Client: The target is adenosylmethionine decarboxylase, possibly just one domain of it: MFGPHLTLDLYGCNPAKLSDPKFIYKLLDEFPEVIGMHKISKPSVTDFPGNPNSFDKGGVSAFVLITESHISIHTFTADKFASVDIFSCNPFNIDKATKCLMEMLGAKKAERNFIERGKGFVKHYPKDVKKSKDIVVRERELVV

The starting nanobody is: EVQLVESGGGLVQAGGSLRLSCVASGITLSTGQMAWYRQPPGNERDWVATILGTLTSYADSVKGRFTVSRDNAKNTLYLQMNSLEPEDTATYYCWDLANEIWGQGTLVTVSS

Where do they meet?

Consultant: Mostly on the target's helices, around Phe23 to Val34 and Lys96 to Met104, with Lys17 and Lys108 also involved. The nanobody uses all three CDR loops and some framework. Numbering is sequential along each chain, with no antibody scheme. Every structure and outcome here is a computational prediction, not an assay result.

Client: The first step is A98S, in CDR3. Is it predicted to lose affinity?

Consultant: No, predicted affinity is preserved. Binder residue 98 hydrogen-bonds to target Lys96 through its backbone, which serine does as well as alanine. Elsewhere, binder Ser57 loses its hydrogen bond to target Lys17 at no evident cost. Ala98 stays.

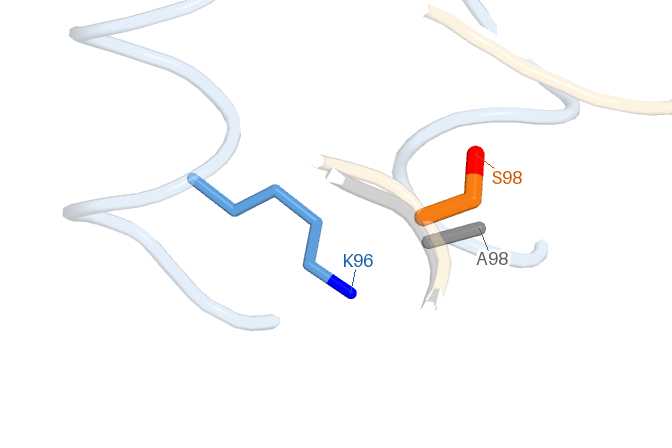
A98S beside target Lys96, with the old side chain gray, the new one orange and target residues blue. The close-ups each come from a single predicted structure, whose polar contacts are dashed; some don't hold up in repeat predictions, and the text doesn't count them.

Client: How does T31R, in CDR1, compare with the running best?

Consultant: It is predicted to bind about equally. Binder Thr31 has no consistent contact, while arginine forms a salt bridge with target Glu30. The cost of shedding water and fixing a flexible side chain may cancel that attraction. Thr31 stays.

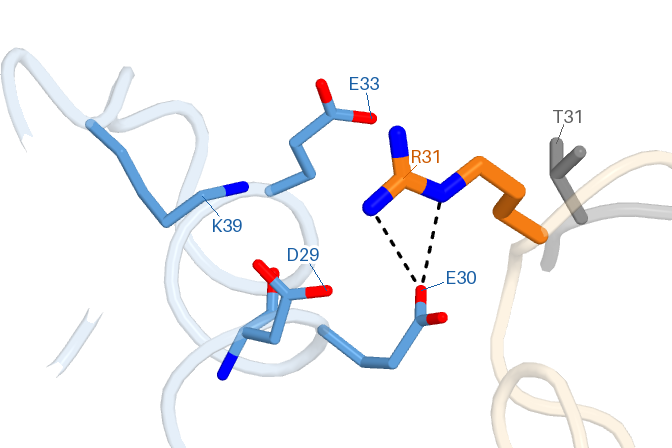
T31R with target Asp29, Glu30, Glu33 and Lys39.

Client: True or false: S57L, in CDR2, strengthens predicted binding.

Consultant: False; predicted binding gets far weaker. Binder Ser57 hydrogen-bonds to target Lys17 and the backbone of Glu103, and rests against Met104. Leucine yields no reliable docked structure, so any explanation is tentative, but it is bulkier and lacks the hydroxyl. Ser57 stays.

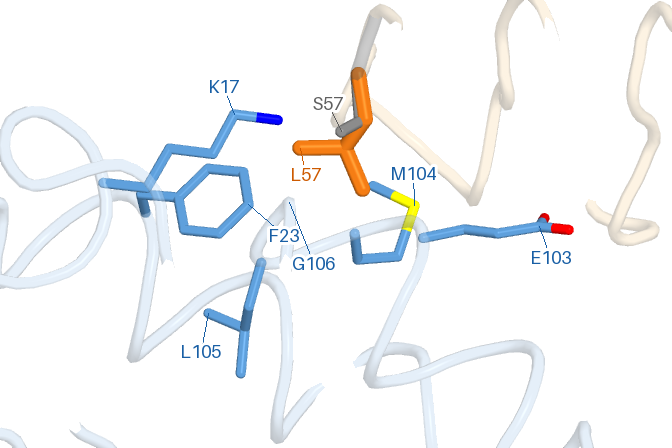
S57L laid onto the earlier design's pose, near target Lys17, Phe23, Glu103 and Met104.

Client: Is S57D expected to enhance or reduce affinity?

Consultant: It is expected to reduce it greatly. Aspartate forms a salt bridge with target Lys17 but gives up serine's contacts with Glu103 and Met104. The salt bridges from binder Asp60 to target Lys108 and binder Glu100 to target Lys96 also go. With the leucine result, this suggests the spot needs a small, neutral hydrogen-bond donor, so serine remains.

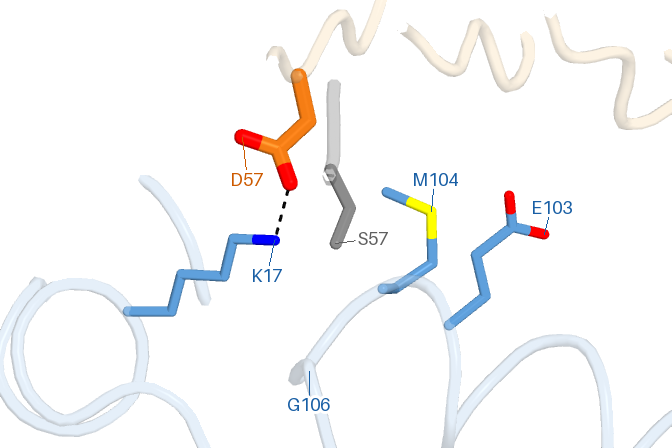
S57D with target Lys17, Glu103 and Met104.

Client: Would Q33A, in CDR1, count as affinity-maturing in the predictions?

Consultant: Yes, it improves predicted affinity. Binder Gln33 lies against target Cys100 and hydrogen-bonds to Glu103, whereas alanine only grazes Val34. However, binder Leu52 now reaches target Phe31, and binder Glu100 hydrogen-bonds to target Asn93. Removing bulk may let the surfaces settle together better. This becomes the running best.

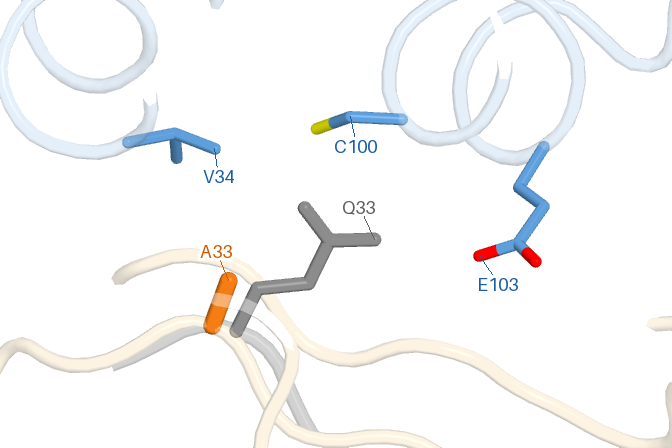
Q33A with target Val34, Cys100 and Glu103.

Client: Claim: adding G53R, in CDR2, makes a better predicted binder. Agree or disagree?

Consultant: Agree, it is predicted to bind better. Binder Gly53 hardly meets target Glu30. Arginine lies against that residue, hydrogen-bonds to it through the backbone, and forms salt bridges with target Asp29, Glu30 and Glu33, though it also nears the positive Lys39. Neighbouring binder Thr54 gains hydrogen bonds to target Lys26 and Glu30. Charge, a better-seated loop, or both could be responsible. The running best now carries Q33A and G53R.

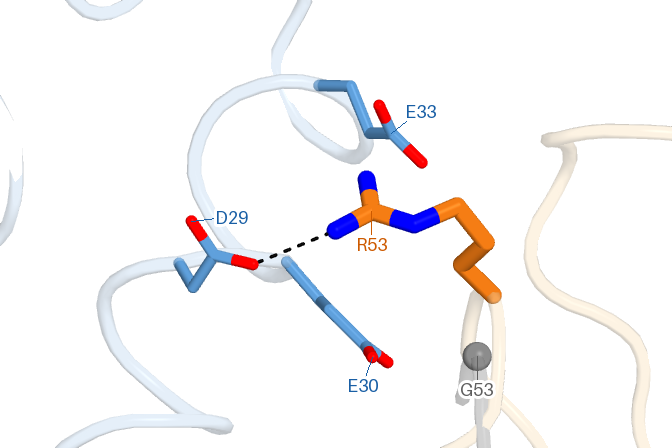
G53R with target Asp29, Glu30 and Glu33.

Client: Does L55F, also in CDR2, lose affinity in the model?

Consultant: No, modelled affinity holds. Binder Leu55 nestles among target Phe23, Lys26, Leu27 and Met104, a largely greasy patch. Phenylalanine keeps those contacts and also presses on Glu30, while binder Arg53 loses its salt bridge to target Asp29. Either hydrophobic side chain seems to serve, and Leu55 stays.

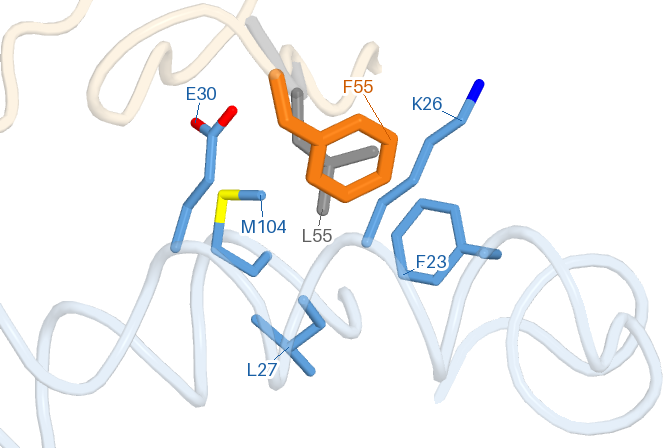
L55F with target Phe23, Lys26, Leu27, Glu30 and Met104.

Client: Describe how R53N binds compared with the running best.

Consultant: It is predicted to bind about as well. Asparagine loses arginine's salt bridges but keeps the packing and backbone hydrogen bond with target Glu30. So the gain over glycine probably owes more to that close fit, or a less flexible loop, than to charge. Arg53 stays.

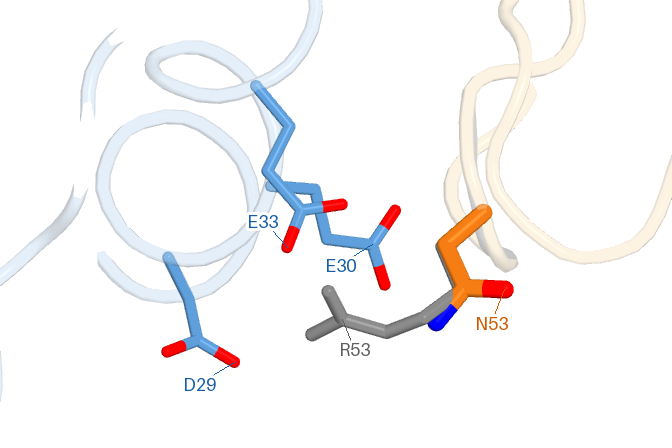
R53N with target Asp29, Glu30 and Glu33.

Client: True or false: L97Q, in CDR3, strengthens predicted binding.

Consultant: False; predicted binding is essentially unchanged. Both residues hydrogen-bond through their backbone to target Lys96. Glutamine trades leucine's contact with target Cys100 for packing on Lys96 and a hydrogen bond to the backbone of Val34. Binder Ala98 and Glu100 each lose a hydrogen bond, so gains and losses may balance. Leu97 stays.

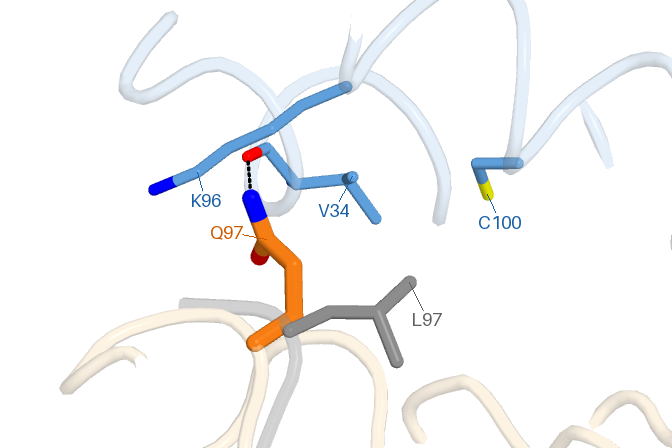
L97Q with target Val34, Lys96 and Cys100.

Client: Is L52T, in CDR2, expected to enhance or reduce affinity?

Consultant: It is expected to reduce it. Binder Leu52 sits against target Glu30 and Met104, while the shorter threonine offers only a hydrogen bond to Glu30. Binder Thr50 also loses its hydrogen bond to target Glu103, and binder Arg53 its backbone bond to Glu30. Leucine's nonpolar bulk probably both fills space and supports the loop, and it stays.

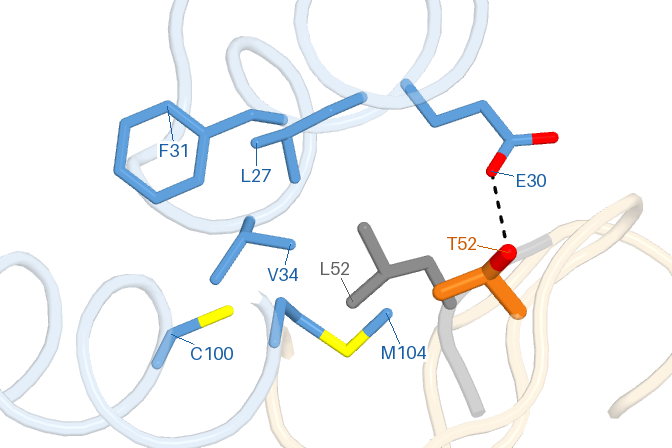
L52T with target Glu30, Phe31, Val34 and Met104.

Client: Would A33I be predicted to mature affinity?

Consultant: No, it erodes predicted affinity severely. Where binder Ala33 just brushes target Val34, isoleucine presses on Val34 and Glu33, and binder Arg53 loses its salt bridge to that glutamate. That loss is unlikely to explain much, since R53N tolerates it. With alanine ahead of both glutamine and isoleucine, crowding is the likelier cause. Ala33 stays.

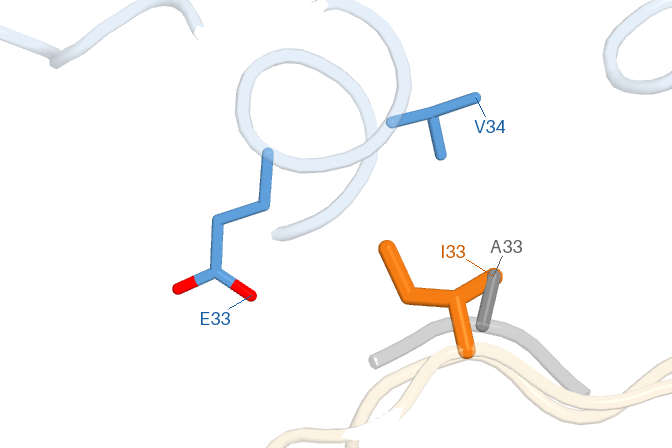
A33I with target Glu33 and Val34.

Client: Claim: T54N, in CDR2, is a better predicted binder than the running best. Agree or disagree?

Consultant: Disagree; the prediction is about equal. Binder Thr54 hydrogen-bonds through its side chain to target Lys26 and Glu30. Asparagine keeps only the backbone bond to Glu30, which suggests those side-chain bonds contribute little. Thr54 stays.

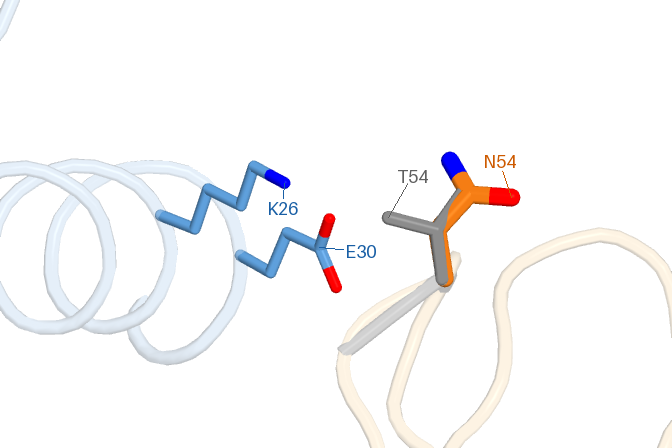
T54N with target Lys26 and Glu30.

Client: Does T50H, in CDR2, lose predicted affinity?

Consultant: Yes, much of it. Like binder Thr50, histidine hydrogen-bonds to target Glu103 and touches Met104, and it adds packing against Glu103. The contacts don't explain the drop, though the ring may be too large for the space. Thr50 stays.

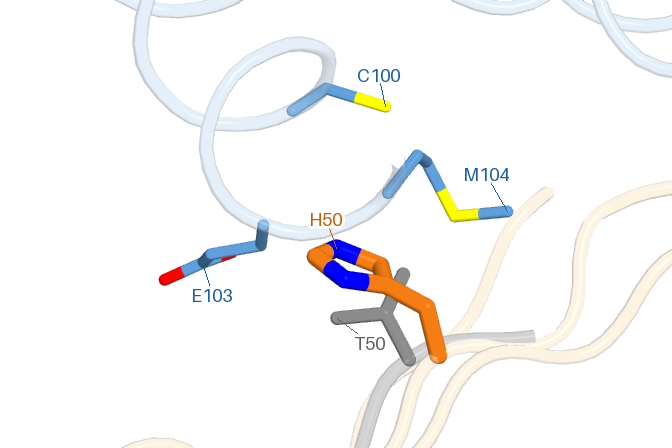
T50H with target Cys100, Glu103 and Met104.

Client: How does L55Y compare with the running best?

Consultant: It is predicted to bind far more weakly. No dependable binding geometry emerges to compare with leucine's fit among target Phe23, Lys26, Leu27 and Met104. Since phenylalanine is tolerated, the extra hydroxyl is the suspect: it may clash or be buried without a partner. Leu55 stays.

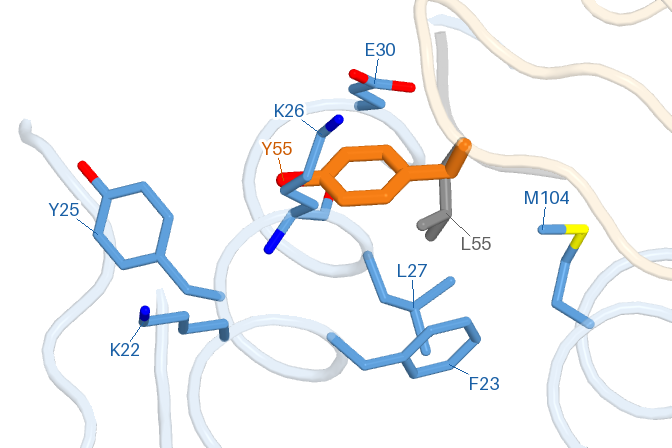
L55Y laid onto the earlier design's pose, near target Phe23, Lys26, Leu27 and Met104.

Client: True or false: A98M, in CDR3, strengthens predicted binding.

Consultant: False; predicted binding stays about level. Methionine keeps alanine's backbone hydrogen bond to target Lys96 and reaches target Glu33 and Val34 to no clear benefit. As with serine, the backbone seems to matter more than the side chain. Ala98 stays.

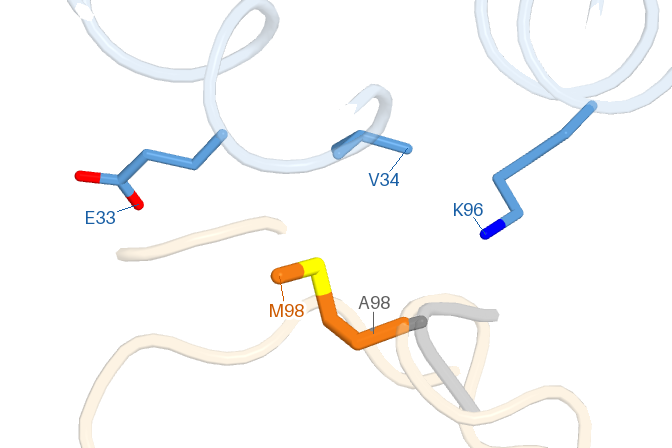
A98M with target Glu33, Val34 and Lys96.

Client: Which design is best overall?

Consultant: The one carrying Q33A and G53R, which is predicted to bind far better than the start, with a confidently modelled interface: EVQLVESGGGLVQAGGSLRLSCVASGITLSTGAMAWYRQPPGNERDWVATILRTLTSYADSVKGRFTVSRDNAKNTLYLQMNSLEPEDTATYYCWDLANEIWGQGTLVTVSS

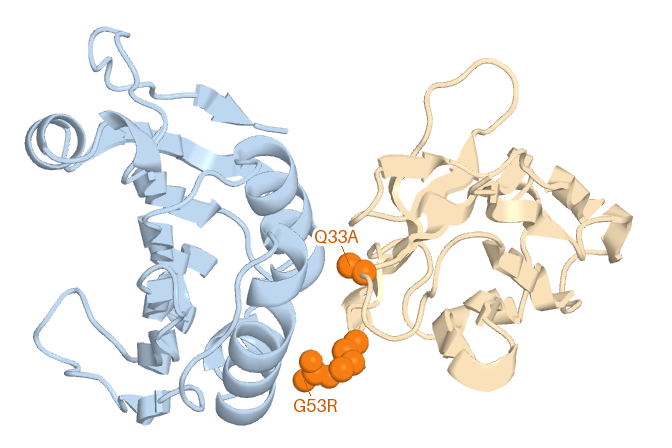
The whole final complex, with the target pale blue, the binder pale orange and the side chains that differ from the start as orange spheres.

Client: So what does this target want from a binder?

Consultant: The predictions favor a closely fitted CDR2. At binder position 55 they favor leucine or phenylalanine on the target's Phe23, Leu27 and Met104 patch, and at 52, leucine against Glu30 and Met104. Small hydroxyl side chains suit binder positions 50 and 57, bonding to target Glu103. Arginine or asparagine beats glycine at 53, against target Glu30, and alanine is the best residue tried at 33.

In the framework, binder Tyr37 and Trp47 meet target Glu103, and binder Asp60 pairs with target Lys108. In CDR3, binder Glu100 pairs with target Lys96. None of these is varied, so their importance is untested. Binder positions 31, 54, 97 and 98 accept the replacements tried without gaining from them.

The predictions argue against bulk at binder positions 33, 50 and 57, negative charge at 57, a short polar residue at 52 and tyrosine at 55. On this surface they favor good fit over simply adding salt bridges or contacts.